# Substitutions in a minibinder against an Acb2/Tad1 hairpin domain-containing protein

A single tryptophan was the bulkiest residue at the site studied on the target, an Acb2/Tad1 hairpin domain-containing protein. The site was mostly helical, with many alanines set among larger nonpolar, polar and charged residues. The binder had 74 residues, forming two helices joined by a loop. Every structure described here, and every gain, loss or lack of change, was estimated by computation rather than measured.

Target sequence: MSESTNTREQTFGEKAVGLTFNPSGDPTVQSMKEKAAAFIDACNDLRSTTQNNEVKRMASVAITEAQTAQMWAVKAATWRG

Starting binder sequence: SEELRRKIERAKKALAIAKKAKAELADFKKGVREFAGLFEGAERSLRRASKLVDKIVRLSREELEELEAEEAAQ

In silico complex, binder last:
């Protein structure tokens, strides 16, 4: 009988930051991942909408920078020393 | 023409989404800054992302303006 605790489909941005992976349970880490996911989702929507290939390329790079920033932020927030 | 109107509509939508991305990035930066002093790497990455988003908004606006000028000339 067991069911998954998260049954809704995650957005592209939520998958990109691993929104459901927060073993510390830190609400600040969770909030930061949510904000990164929202930005990444907007960039992904932009890639689907724009007719400009330069904008598509820049949006892809911006997604990567946001993932990198989120990884640094989680590392710092969980840093023990 | 109909094709030009479709291009203008998509450019308007792309500009609106680019502006939304800019607002979401500002909020993301606030979240990161709450860990001030520990986030040198995150600050560098977000600074780069901010530069990209500013260029995206500018290019998206310029594209829309160019298409609207073309429409006005028809």
């Amino acid at each position: 009988m067991s069911e998954s605790t998260n049954t809704r489909e995650q957005t592209f941005g939520e998958k990109a930051v691993g929104l459901t992976f927060n073993p510390s349970g830190d609400p600040t880490v969770q909030s930061m991942k949510e904000k990164a996911a929202a930005f990444i989702d907007a960039c992904n929507d932009l890639r689907s909408t724009t007719q400009n290939n330069e904008v598509k390329r820049m949006a892809s790079v911006a997604i990567t920078e946001a993932q990198t920033a989120q990884m640094w932020a989680v590392k710092a927030a969980t840093w023990r020393g | 023409s109909e094709e030009l109107r479709r291009k203008i509509e998509r450019a308007k939508k792309a500009l609106a989404i680019a502006k939304k991305a800019k607002a979401e990035l500002a909020d993301f930066k606030k979240g990161v800054r709450e860990f001030a002093g520990l986030f040198e790497g995150a600050e560098r990455s977000l600074r780069r992302a901010s530069k990209l988003v500013d260029k995206i908004v500018r290019l998206s606006r310029e594209e829309l303006e160019e298409l609207e000028a073309e429409e006005a000339a028809q």

All substitutions were in the binder, and each mutant was built from and compared with the best design so far. At first this was the starting design, which the model could not place on the target with confidence.

Mutant 1. D27A+E63L weakened the modelled interaction. It removed one negative charge from each helix, putting a small alanine in the first and a nonpolar leucine in the second. Neither the starting design nor the mutant had a reliable position on the target, so contacts could not explain the loss.

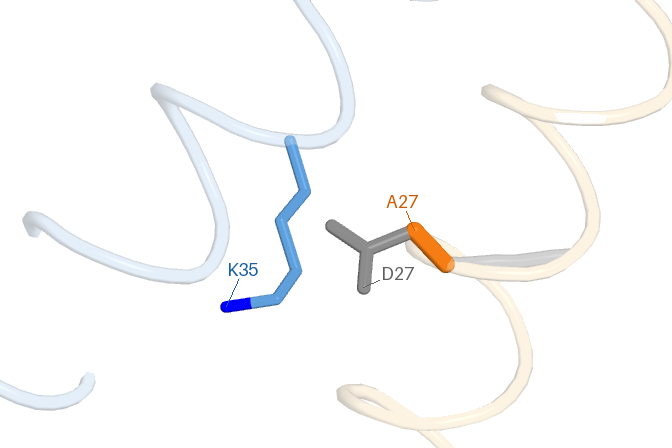
D27A is shown with target Lys35, with the old side chain in gray, the new one in orange and the target in blue. Dashes in these pictures mark polar contacts in a single prediction; only those that persist from model to model count as bonds in the text.

Mutant 2. With R10E+G41K, the design was less likely to bind, by the model. The charge at position 10 in the first helix went from positive to negative, while flexible Gly41 in the second became a long, positive lysine. The binding arrangement remained uncertain, and the two effects could not be separated.

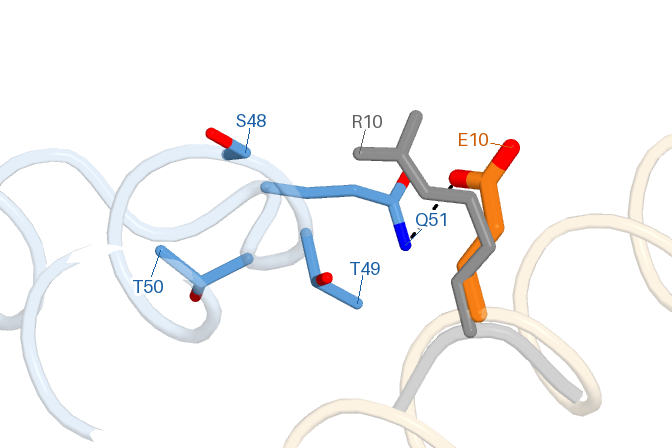
R10E is shown with target Ser48, Thr49, Thr50 and Gln51.

Mutant 3. E24D+D27N left the modelled interaction about the same. In the first helix, one acid was shortened and another became a neutral amide. Contacts could be assigned in this mutant: binder Asp24 lay against target Ala38 and Phe39, and binder Asn27 against target Lys35. They brought no clear predicted advantage, and the pair was not kept.

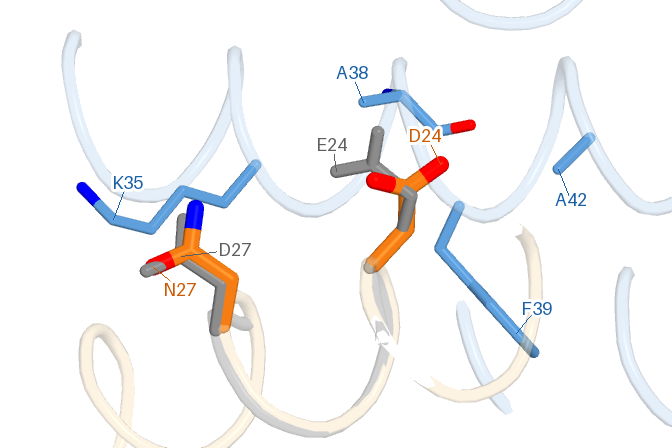
E24D+D27N is shown with target Lys35, Ala38, Phe39 and Ala42.

Mutant 4. K13S+K55S was about as likely to bind as the starting design, by the model. Two long, positive lysines, whose contacts had been uncertain, became short serines. Binder Ser13 only grazed target Thr49, while binder Ser55 rested on target Met58. Serine offers little surface to bury, which may be why these contacts yielded no gain.

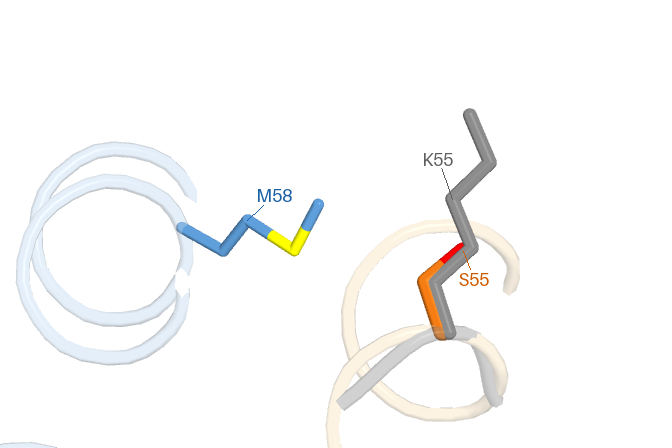
K55S is shown beside target Met58.

Mutant 5. K13S+G41M made little difference to the modelled interaction. Serine at position 13 was now paired with a flexible, nonpolar methionine early in the second helix, and no dependable contacts emerged. Together with mutant 4, this suggested that the starting design tolerated the loss of Lys13, although K13S was not tested alone.

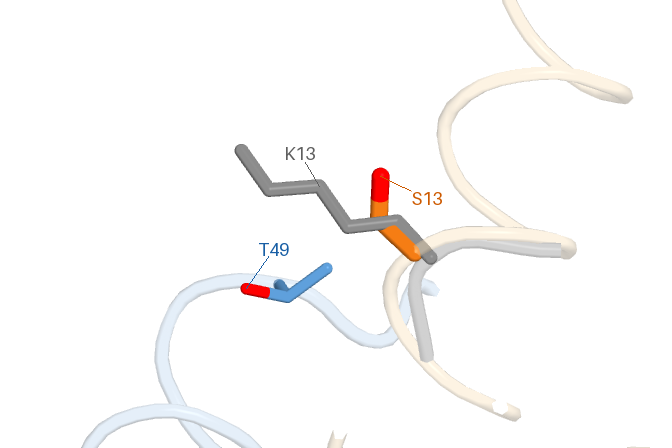
K13S is shown beside target Thr49.

Mutant 6. After A21Y+F28I, the modelled interaction was weaker. The first helix gained a large aromatic ring at position 21 and lost one at position 28. Moving bulk along the helix in this way may have made it a poorer match for the target, but there was no trustworthy structure of the complex to confirm this.

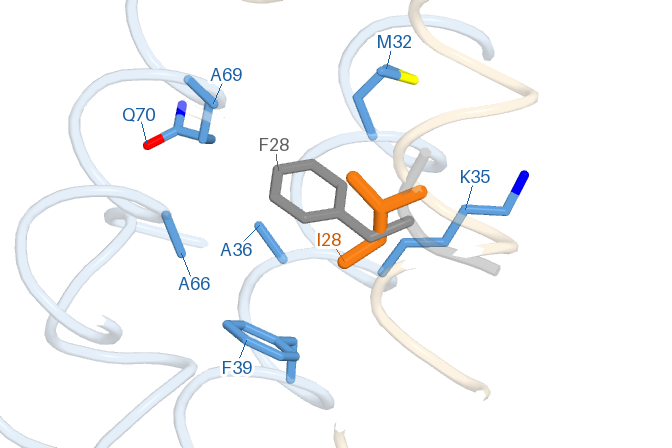
F28I is shown with target Met32, Lys35, Ala36, Phe39, Ala66, Ala69 and Gln70.

Mutant 7. A14E+F39I made binding less likely, by the model. A small alanine in the first helix became a charged glutamate, and the phenylalanine in the binder's loop became a branched isoleucine. With the binder's placement unresolved before and after, the loss could not be traced to either.

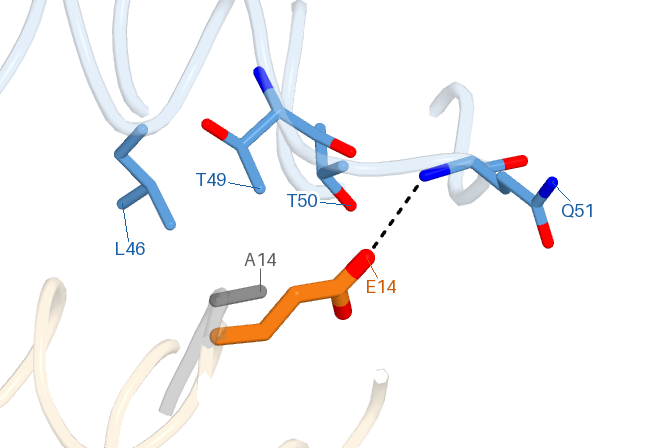
A14E is shown with target Leu46, Thr49, Thr50 and Gln51.

Mutant 8. F39L+I56H gave a weaker modelled interaction. The loop position stayed nonpolar but lost its ring, and Ile56 in the second helix became a more polar histidine. A loss of hydrophobic surface was one possible cause, though no reliable contacts supported it.

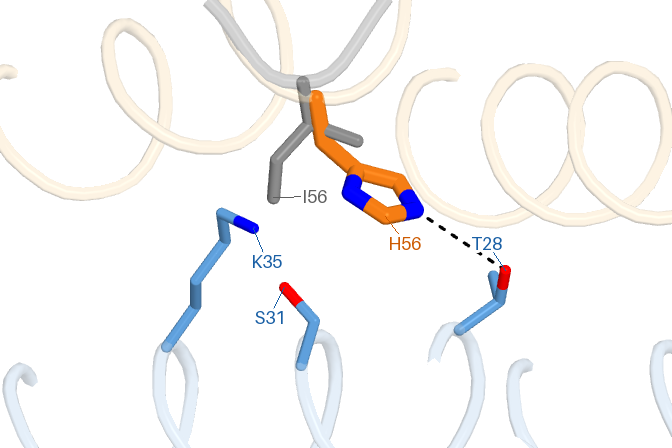
I56H is shown with target Thr28, Ser31 and Lys35, with the old binder laid onto the new pose.

Mutant 9. The F39L+L52K mutant was less likely to bind, by the model. The same loop substitution came with a positive charge in place of nonpolar Leu52 in the second helix, and the complex was again poorly defined. The losses here and in mutant 8 could have come from the shared F39L or from making the second helix more polar.

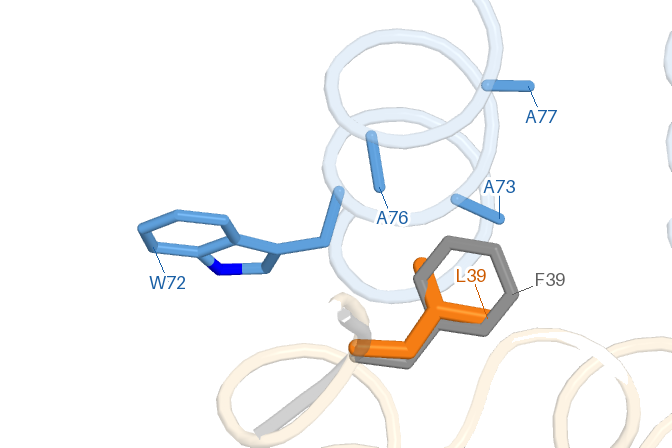
F39L is shown with target Trp72, Ala73, Ala76 and Ala77.

Mutant 10. R10K+G41K weakened the modelled interaction. Unlike mutant 2, it preserved the positive charge at position 10, so charge reversal could not account for both results. The shared Lys41 was a plausible cause, but both mutants also lacked Arg10, and neither gave contacts firm enough to decide.

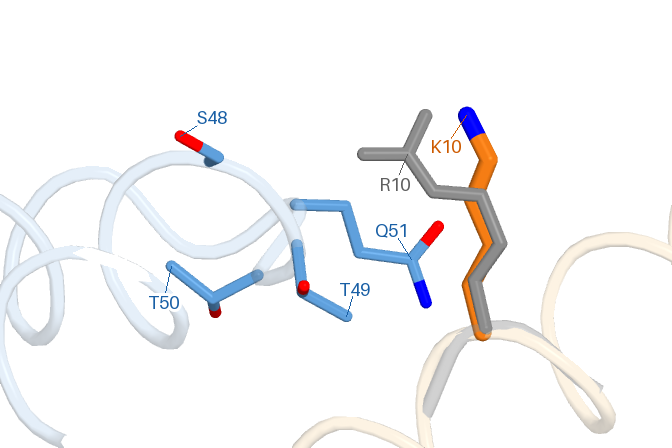
R10K is shown with target Ser48, Thr49, Thr50 and Gln51.

Mutant 11. With R10E+K55I, the modelled interaction was essentially unchanged. The charge reversal was paired this time with a nonpolar isoleucine in the second helix, and the binder still had no settled position. This added suspicion to G41K in mutants 2 and 10, although Ile55 might instead have offset a cost of Glu10.

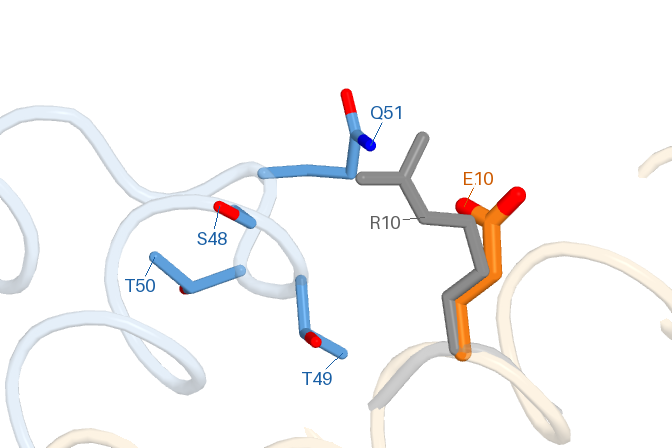
R10E is shown beside target Ser48, Thr49, Thr50 and Gln51.

Mutant 12. R10K+F35L lowered the likelihood of binding, by the model. Both substitutions were conservative and lay in the first helix, one keeping a positive charge and the other a nonpolar side chain. Contacts were too uncertain to explain the decline.

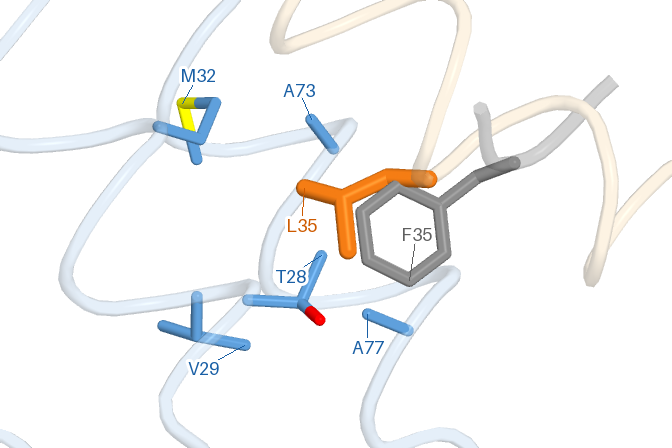
F35L is shown with target Thr28, Val29, Met32, Ala73 and Ala77.

Mutant 13. A18F+G41F led to a weaker modelled interaction. Each helix received a phenylalanine in place of a very small residue, yet the binder found no well-defined seat on the target. Adding hydrophobic bulk was evidently not sufficient, at least at this pair of positions.

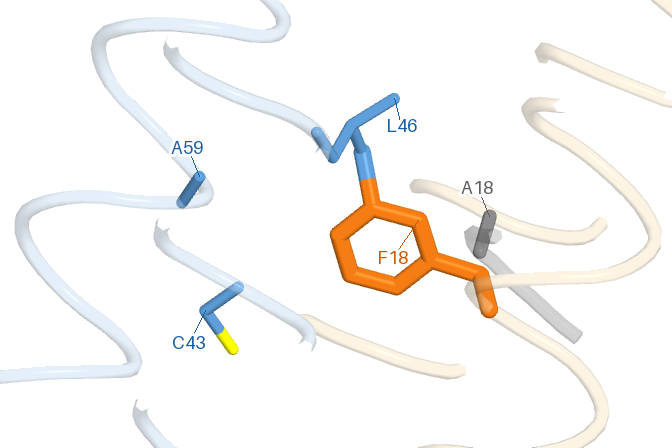
A18F is shown with target Cys43, Leu46 and Ala59.

Mutant 14. F28R+F39M left the design less likely to bind, by the model. Two binder rings were removed, one for a charged arginine in the first helix and one for a methionine in the loop. No contacts could be trusted. Both mutants that replaced Phe28 had lost ground, hinting that its ring was useful, but each carried a second substitution. The starting design remained the best design so far.

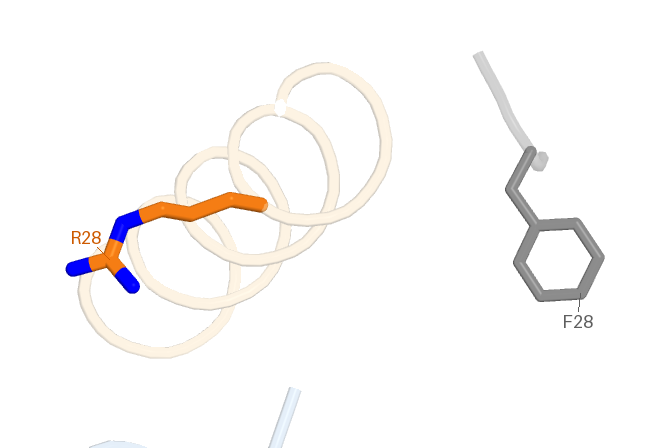
F28R is shown with the old binder laid onto the new pose and no target residue near enough to draw.

Mutant 15. A21V+V32S made the modelled interaction far stronger. Where the starting design had no reliable placement, binder Val21 now sat against target Phe39, Ala42, Cys43 and Leu46, a largely nonpolar patch along one helix. Binder Ser32, also in the first helix, made no consistent contact with the target. Valine adds two methyl groups to alanine and may have filled this patch well, whereas the tyrosine of mutant 6 may have been too large. Ser32 could also have helped indirectly, by altering the binder's own packing, so the credit belonged to the pair. Both substitutions were carried forward in the new best design so far.

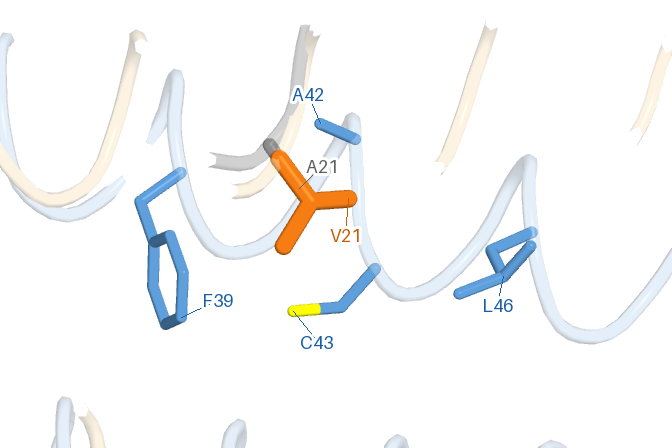
A21V is shown with target Phe39, Ala42, Cys43 and Leu46.

Mutant 16. Adding I17L+F39D left the modelled interaction about as strong as in mutant 15. Binder Leu17, in the first helix, met target Asp45, Leu46 and Thr49 just as Ile17 had, in keeping with their similar size and chemistry. In the loop, binder Phe39 had touched target Trp72, Lys75 and Ala76, whereas the shorter Asp39 reached only Ala76. Neighboring contacts shifted too. Binder Phe35 gained target Val29 and Val74, and binder Ala36 gained target Ala73. Meanwhile, binder Phe35 and Leu38 lost target Ala76, and binder Ala42 lost target Trp72. These gains and losses may have roughly cancelled, and the mutant was not kept.

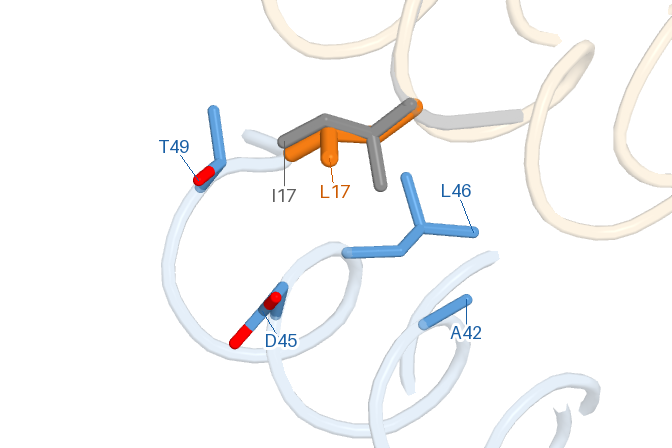
I17L is shown with target Ala42, Asp45, Leu46 and Thr49.

Mutant 17. F35L+F39D was more likely to bind than mutant 15, by the model, and both substitutions were kept. Binder Phe35 had contacted target Thr28, Met32, Ala73, Ala76 and Ala77. Leu35 retained all but Ala76, added Val29 and Val74, and formed a hydrogen bond from its backbone to target Arg80. Binder Asp39 again gave up target Trp72 and Lys75, keeping only Ala76. Elsewhere, binder Phe28 gained target Met32, and binder Ala36 and Ala42 gained target Ala73. Binder Val21, Leu38 and Ala42 lost target Leu46, Ala76 and Trp72, respectively. Comparison with mutant 16 suggested that leucine fitted this patch better than a rigid ring, but that mutant also carried I17L and had made several of the same new contacts. F35L had also been part of a loss in mutant 12, so any benefit probably depended on the substitutions around it.

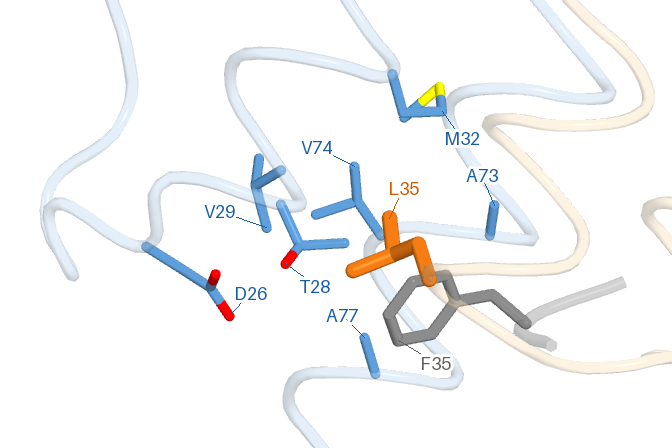
F35L is shown with target Asp26, Thr28, Val29, Met32, Ala73, Val74 and Ala77, with the old binder laid onto the new pose.

The best design overall was mutant 17, carrying A21V+V32S+F35L+F39D. Its modelled interaction was far stronger than that of the starting design, and its interface was predicted with confidence.

Final binder sequence: SEELRRKIERAKKALAIAKKVKAELADFKKGSRELAGLDEGAERSLRRASKLVDKIVRLSREELEELEAEEAAQ

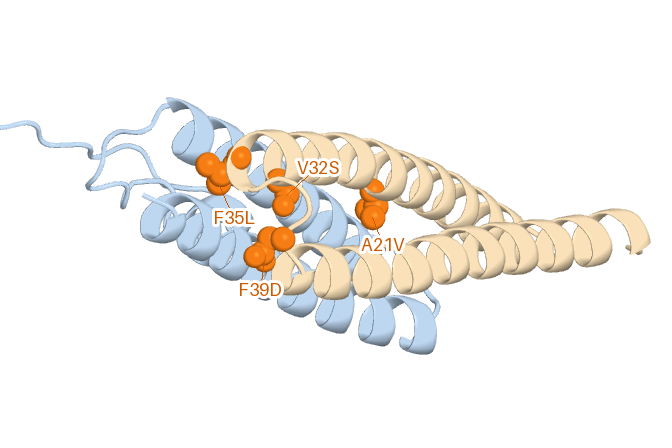
The final complex is shown with the target in pale blue, the binder in pale orange and the side chains that differ from the start as orange spheres.

The predictions favored a binder that laid nonpolar side chains from both helices along the target. On the first helix, this meant a compact valine at position 21 against target Phe39, Ala42 and Cys43, accompanied by serine at 32. It also meant isoleucine or leucine at 17 by target Leu46, a phenylalanine at 28 over target Met32, Ala36, Ala66 and Ala69, and a leucine at 35 by target Val29 and Val74. On the second helix, binder Leu52, Ile56 and Leu59 gathered around target Met58, while binder Val53 met target Phe39. Aspartate was accepted at loop position 39, and contact with the prominent target Trp72 appeared dispensable.

Polar side chains completed the predicted interface, although none was tested alone. Binder Glu34 formed a salt bridge with target Lys35. Binder Arg10, Ser45 and Glu63 made hydrogen bonds to the target's Thr49 backbone, Glu65 and Asn52, respectively.

The evidence on what to avoid was less firm, since it came from paired substitutions in a poorly placed binder. Within that limit, the predictions favored keeping the ring at binder position 28 and avoiding large aromatics at 18 and 21, glutamate at 14, lysine at 41, and polar or charged side chains at 52 and 56.